Researcher: The binder covers a loop-rich surface of a Cu-Zn superoxide dismutase from the PVC group of bacteria.

The target is MRSAKSILTSSIITATLWALQCSAADPHAQAHQAAWSAVTKAVAAIHATQGNKCHGTVQFSQVGDKVKVVATIEGLTPNQKHAIHIHETGDCTSADGMSAGGHYNPEGHQHGLVSAGKRHAGDLGNLQADANGKAHYEVTVDNISLVGLKNPILGRAVIIHAKEDDGGQPVGNAGARLGCGVIGIAKSSP

The starting minibinder is NYREGWRKYERAHEGLGKEFFKKNPKFRKMLKFTKAPDPDSDDYKEFAELLEDLLEELERERRKQ

Predicted structure:
Amino acid sequence: MRSAKSILTSSIITATLWALQCSAADPHAQAHQAAWSAVTKAVAAIHATQGNKCHGTVQFSQVGDKVKVVATIEGLTPNQKHAIHIHETGDCTSADGMSAGGHYNPEGHQHGLVSAGKRHAGDLGNLQADANGKAHYEVTVDNISLVGLKNPILGRAVIIHAKEDDGGQPVGNAGARLGCGVIGIAKSSP
Amino acid sequence: NYREGWRKYERAHEGLGKEFFKKNPKFRKMLKFTKAPDPDSDDYKEFAELLEDLLEELERERRKQ
């Protein structure tokens, strides 16, 4: 009788050889793949749209198959919620933030709050501004990635809105765009 | 293309707010649409006609300013 140990050893060796064959074709391609795979942090520096004071940062950390989002924002209307979305175009050049386009929705889902299962890839819920117009918001989501094939967000835009995202269709009734920032690669620290 | 039409609707809704649609019986019908309609469906034809009318109304309002 063949031992279970012999069978497992053969399977592991075969799988390792297949993986090596798939990855060794081009050193330049392999170096670029490694560089992209090393991107585990991204950031949007939020700048105010015309007539507004909204500013701060939105940080993204890749944690396995999930992304942790940390927003630290100032210059908001005090004591209310403000929608936060990822928009499809990393273009904050217009005075009103409309150059960022619509919600990032590559899968064609309906709008939703983070508690909704299927929603826009860019649906990140709400900040809560305190009495000083400052917000700190953390959420971990499973429907995006920084790079790769699951709704990658690098090079898209973050928009902070004037009003609460109420979860209504098609865009949560969030109103005007107060702040805009392009999502770029952030410095990683061990 | 049909994704462009849906994005135009999203931007118009963002700008006008839900109260515009609720108080306008013709455009209130658009509130039933939760995502881009399938381009091969009867829903797409209805959406496209309503969107065309909505965009004409917005252009007329802009010219008044």
């Amino acid at each position: 009788m063949r031992s279970a140990k012999s069978i497992l050893t053969s399977s592991i060796i075969t799988a390792t050889l297949w993986a090596l064959q798939c990855s060794a074709a081009d050193p330049h391609a392999q170096a670029h793949q490694a560089a992209w795979s090393a991107v585990t942090k991204a950031v949007a520096a939020i700048h105010a749209t015309q007539g507004n004071k909204c500013h701060g940062t939105v940080q993204f950390s890749q944690v396995g198959d999930k992304v942790k989002v940390v927003a630290t924002i100032e210059g908001l209307t005090p004591n209310q919620k403000h929608a936060i979305h990822i928009h499809e175009t990393g273009d904050c050049t217009s005075a009103d933030g409309m150059s960022a386009g619509g919600h990032y929705n590559p899968e064609g889902h309906q709008h939703g709050l983070v508690s909704a299962g299927k929603r826009h890839a860019g649906d990140l819920g709400n900040l809560q501004a305190d009495a000083n117009g400052k917000a700190h918001y953390e959420v971990t989501v499973d429907n995006i990635s920084l790079v790769g094939l699951k709704n990658p967000i690098l090079g898209r835009a973050v928009i902070i809105h004037a009003k609460e995202d109420d979860g209504g269709q098609p865009v949560g009734n969030a109103g005007a765009r107060l702040g805009c920032g392009v999502i770029g690669i952030a410095k990683s620290s061990p | 293309n049909y994704r462009e039409g849906w994005r135009k609707y999203e931007r118009a809704h963002e700008g006008l707010g839900k109260e515009f649609f609720k108080k306008n019986p013709k455009f209130r019908k658009m509130l039933k649409f939760t995502k881009a309609p399938d381009p091969d469906s009867d829903d797409y034809k209805e959406f496209a006609e309503l969107l065309e009318d909505l965009l004409e109304e917005l252009e007329r309002e802009r010219r008044k300013q």

How do they meet?

Modeller: Mostly through the binder's first helix. Its W6, Y9, E10 and H13 gather around target P170, while R7 and E14 form salt bridges with target E88 and R177. Every structure and outcome here is a prediction, and no binding has been measured.

Researcher: The first candidate carries the binder mutations K18→R and K35→H. How does it fare?

Modeller: It ranks far below the start. K18 pairs with target D166 and rests against N173, while loop residue K35 only grazes target G108, H109 and Q110. The candidate cannot be placed reliably, so neither mutation can be singled out.

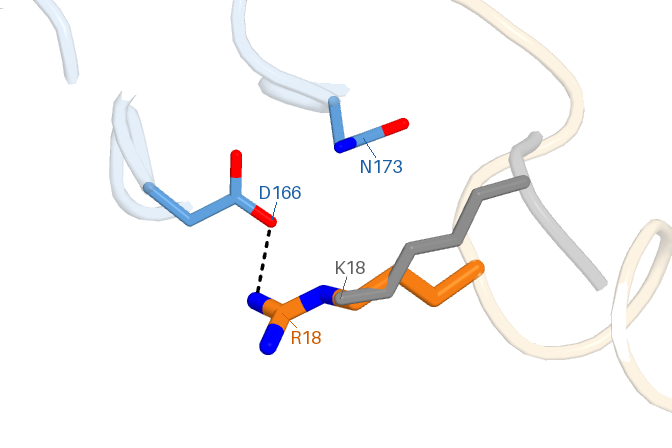
K18→R near target D166 and N173, with the old side chain gray, the new one orange and target residues blue. Each close-up shows one of several predicted models, with close polar atoms joined by dashes; the text counts only contacts that most of the models share.

Researcher: What about D38→K, in the binder's loop?

Modeller: It scores lower. D38 has no lasting contact with the target, yet the charge reversal leaves the binding mode uncertain. The contacts don't explain why.

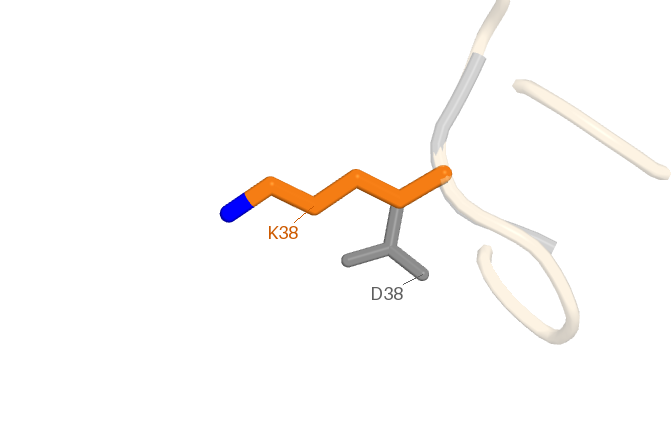
D38→K laid onto the earlier pose, with no target residue close enough to draw.

Researcher: And E14→Q with K18→S?

Modeller: The pair is predicted to be very harmful, and no dependable arrangement emerges. Removing both charges gives up the salt bridges to target R177 and D166, and either loss could matter.

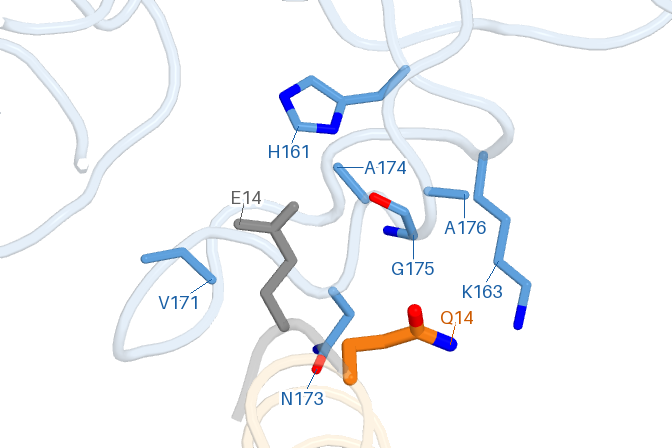
E14→Q among target H161, K163, V171 and N173 through A176.

Researcher: Next are G5→Y and R11→I, in the first helix.

Modeller: This candidate ranks higher and becomes the current lead. Position 5 stays off the target, I11 leans on target M98 as arginine does, and the binder's K18 backbone gains a hydrogen bond to target N173. Isoleucine may suit the greasy methionine, or replacing glycine may steady the helix, but the effects can't be separated.

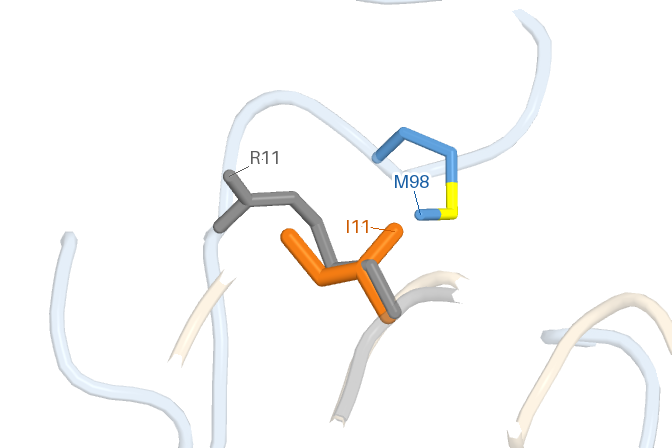
R11→I beside target M98.

Researcher: What does K18→I do, in the second helix?

Modeller: The modelled interface improves greatly, and this mutation is carried forward too. I18 still touches target N173 but loses the backbone hydrogen bond and the D166 salt bridge. Elsewhere, binder E10 gains a hydrogen bond to target H120, I11 shifts from target M98 to G101 and G102, and binder T34 loses its hydrogen bond and packing with target Q110. The D166 bridge looks dispensable, and the gain may come from the first helix settling differently.

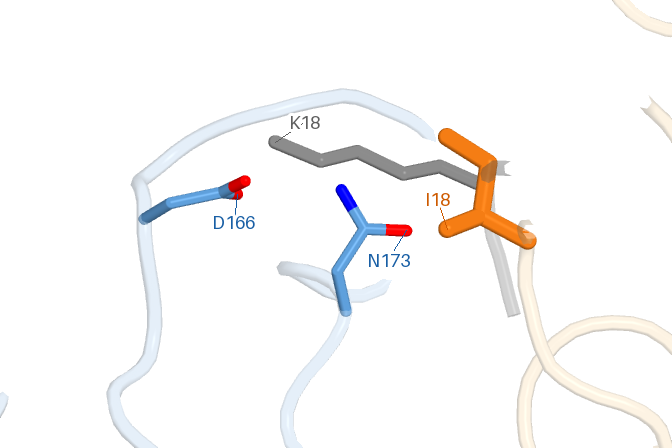
K18→I near target D166 and N173.

Researcher: And E14→A?

Modeller: It scores far below the current lead, with no trustworthy placement. E14 lies against target H161 and pairs with R177. Alanine has neither the reach nor the charge, which probably costs the binder an anchor.

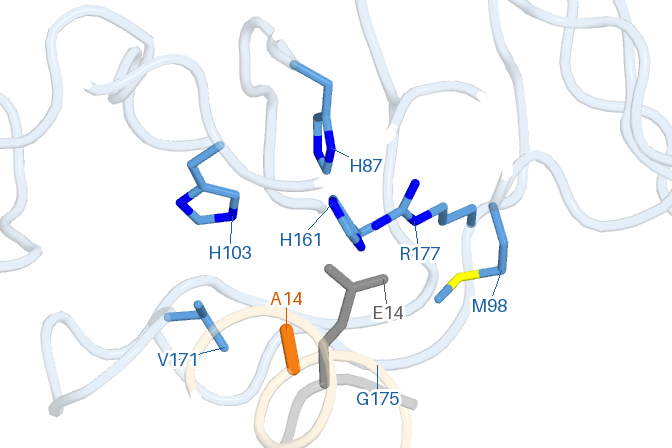
E14→A laid onto the earlier pose, near target residues including H161 and R177.

Researcher: How does R7→F compare?

Modeller: It ranks much lower. The ring lies on target G101 and G102 instead of pairing with E88. Binder I11 slips back to target M98, E10 loses target H120, and E14 loses target H161. A nonpolar contact seems a poor substitute for this salt bridge.

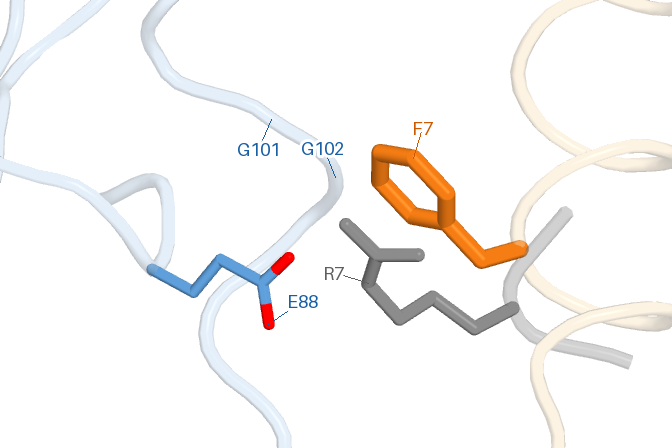
R7→F with target E88, G101 and G102.

Researcher: What of Y2→P with R28→K?

Modeller: Together they are predicted to be helpful, and the candidate takes over as the current lead. Neither position, in the first and third helices, touches the target consistently before or after. Proline often suits the start of a helix, but the contacts offer no explanation.

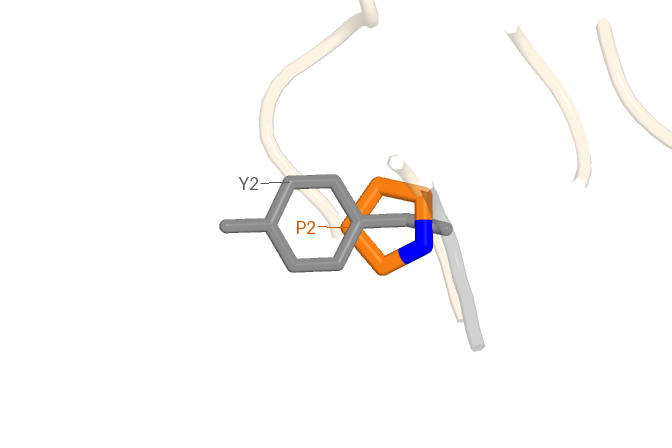
Y2→P, with no target residue near enough to show.

Researcher: Now R7→K with E14→Q.

Modeller: The modelled interface deteriorates sharply. K7 keeps the salt bridge to target E88 but not arginine's packing against it. Q14 touches target V171 and hydrogen-bonds to R177 and the G175 backbone, yet loses the charge pairing and the H161 contact. These similar side chains apparently fall short, though either could be responsible.

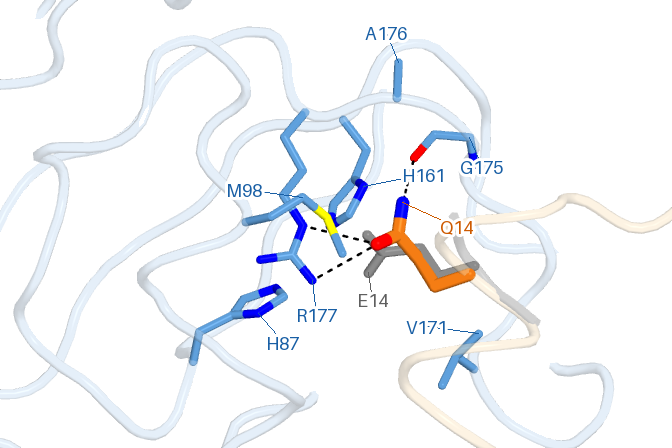
E14→Q among target residues including H161, V171, G175 and R177.

Researcher: And E52→K, in the fourth helix?

Modeller: It is predicted to be harmless, ranking about level, and the current lead stays. Neither side chain engages the target, which may be why the reversed charge is tolerated.

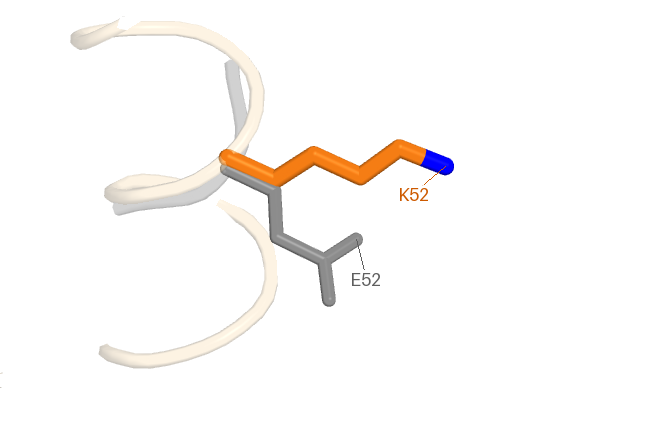
E52→K, with no target residue within drawing range.

Researcher: What happens with N1→S and L58→F?

Modeller: The candidate scores far lower, and its position on the target is unresolved. Neither N1 at the chain's tip nor L58 in the fourth helix holds a target contact. The larger ring might disturb the binder's own packing, but that is a guess.

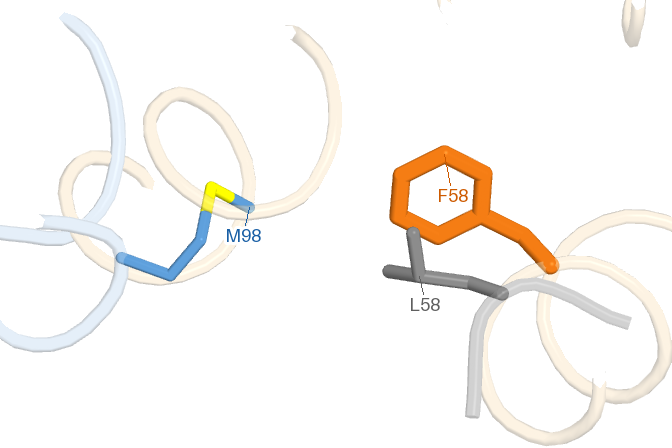
L58→F laid onto the earlier pose, near target M98.

Researcher: How does D38→K do on the current lead?

Modeller: It ranks far lower. K38, like D38, stays clear of the target. Binder T34 trades its backbone hydrogen bond to target Q110 for another hydrogen bond and packing there. Meanwhile E14 loses target H161, and binder R62 loses a salt bridge to target D96. The effect appears indirect, perhaps through the loop's shape.

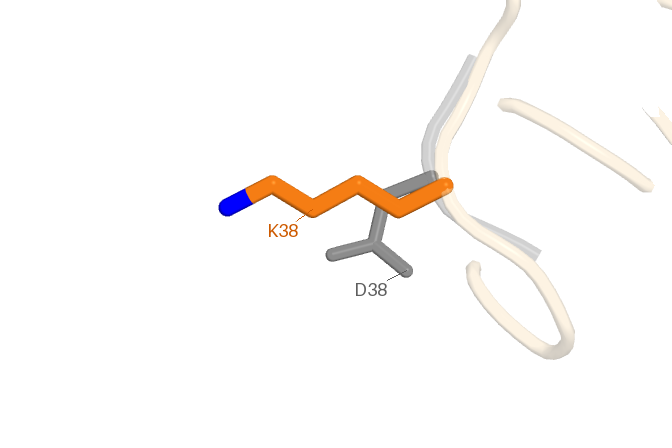
D38→K with the old binder laid onto the new pose and no target residue close enough to draw.

Researcher: What about E10→K with E14→D?

Modeller: They are predicted to be strongly harmful, leaving no convincing complex. Lysine reverses the charge that meets target H120 beside P170 and V171, and aspartate shortens the reach toward R177. Either might be enough.

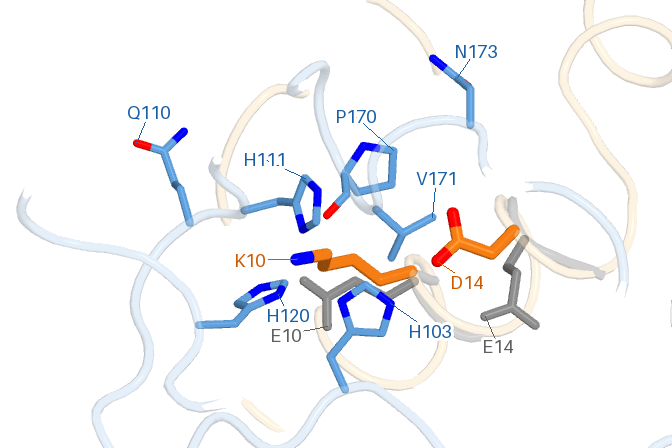
E10→K and E14→D laid onto the earlier pose, near target residues including H120, P170 and V171.

Researcher: And R3→Y with R62→N?

Modeller: This candidate falls far below the current lead and finds no settled orientation. R3 hydrogen-bonds to the target's N105 backbone and touches G108. R62, in the fourth helix, pairs with target D96 and lies against M98. Both long cationic side chains go at once, so their contributions remain entangled.

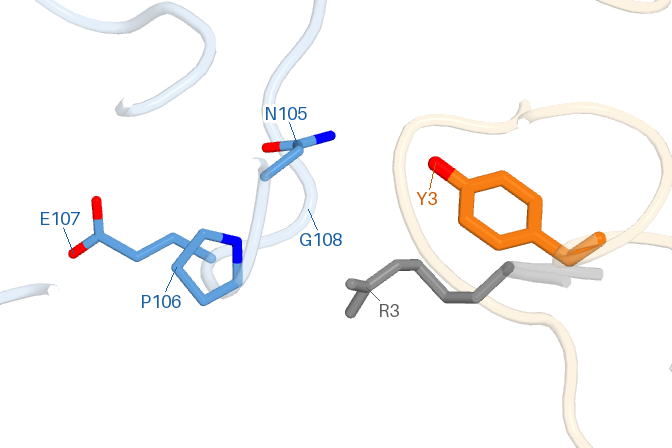
R3→Y beside target N105, P106, E107 and G108.

Researcher: What does E10→D do alone?

Modeller: The modelled interface deteriorates markedly. D10 keeps target V171 but loses P170 and the hydrogen bond to H120. The charge is unchanged, so glutamate's extra length appears to matter.

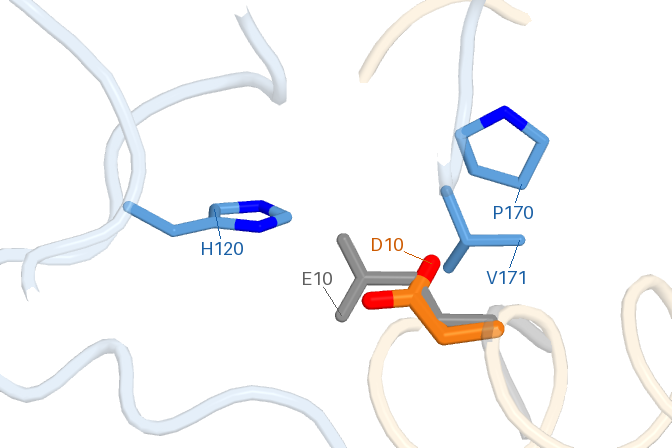
E10→D with target H120, P170 and V171.

Researcher: And R7→Q?

Modeller: It scores far below the current lead. Glutamine hydrogen-bonds to target E88, but the salt bridge and packing go, and binder E14 loses target H161. Taken with the phenylalanine and lysine candidates, this suggests a preference for arginine's combination of charge and reach.

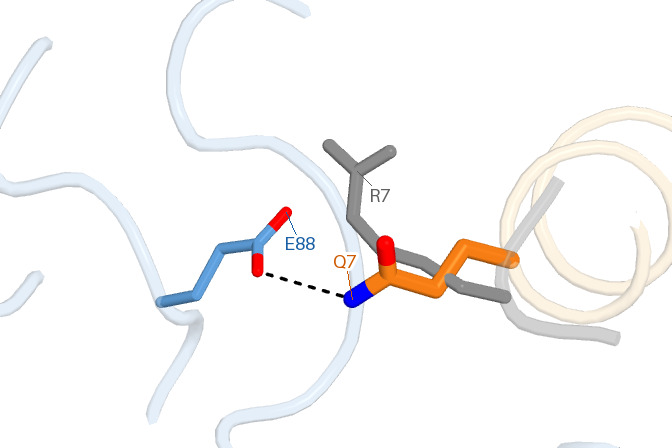
R7→Q beside target E88.

Researcher: Which design comes out best overall?

Modeller: The one carrying Y2→P, G5→Y, R11→I, K18→I and R28→K. It ranks far above the start, and its interface is confidently predicted.

Its sequence is NPREYWRKYEIAHEGLGIEFFKKNPKFKKMLKFTKAPDPDSDDYKEFAELLEDLLEELERERRKQ

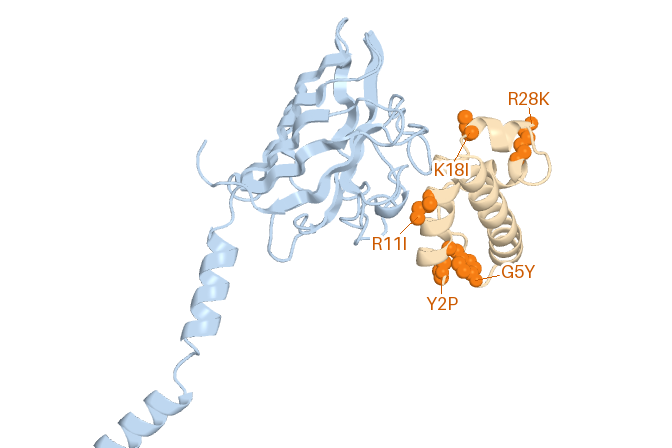
The final complex, target pale blue and binder pale orange, with side chains that differ from the start as orange spheres.

Researcher: So what does this target want from a binder?

Modeller: The predictions favor a helix bearing arginine at 7 for target E88, glutamate at 10 for target H120, P170 and V171, and glutamate at 14 for target R177 and H161. They also favor isoleucine over lysine at 18, although it has no lasting contact in the final model.

The binder's ringed W6, Y9 and H13 surround target P170, and its T34 and K35 meet target Q110, but no candidate tests any of these alone. The same caution applies to I11 against the target's glycines and to the flanking arginines at 3 and 62.

The changes to avoid, by these predictions, are shortening E10, stripping E14 of its acid, replacing R7 with a neutral residue, and putting lysine at 38, even though that position lies off the interface.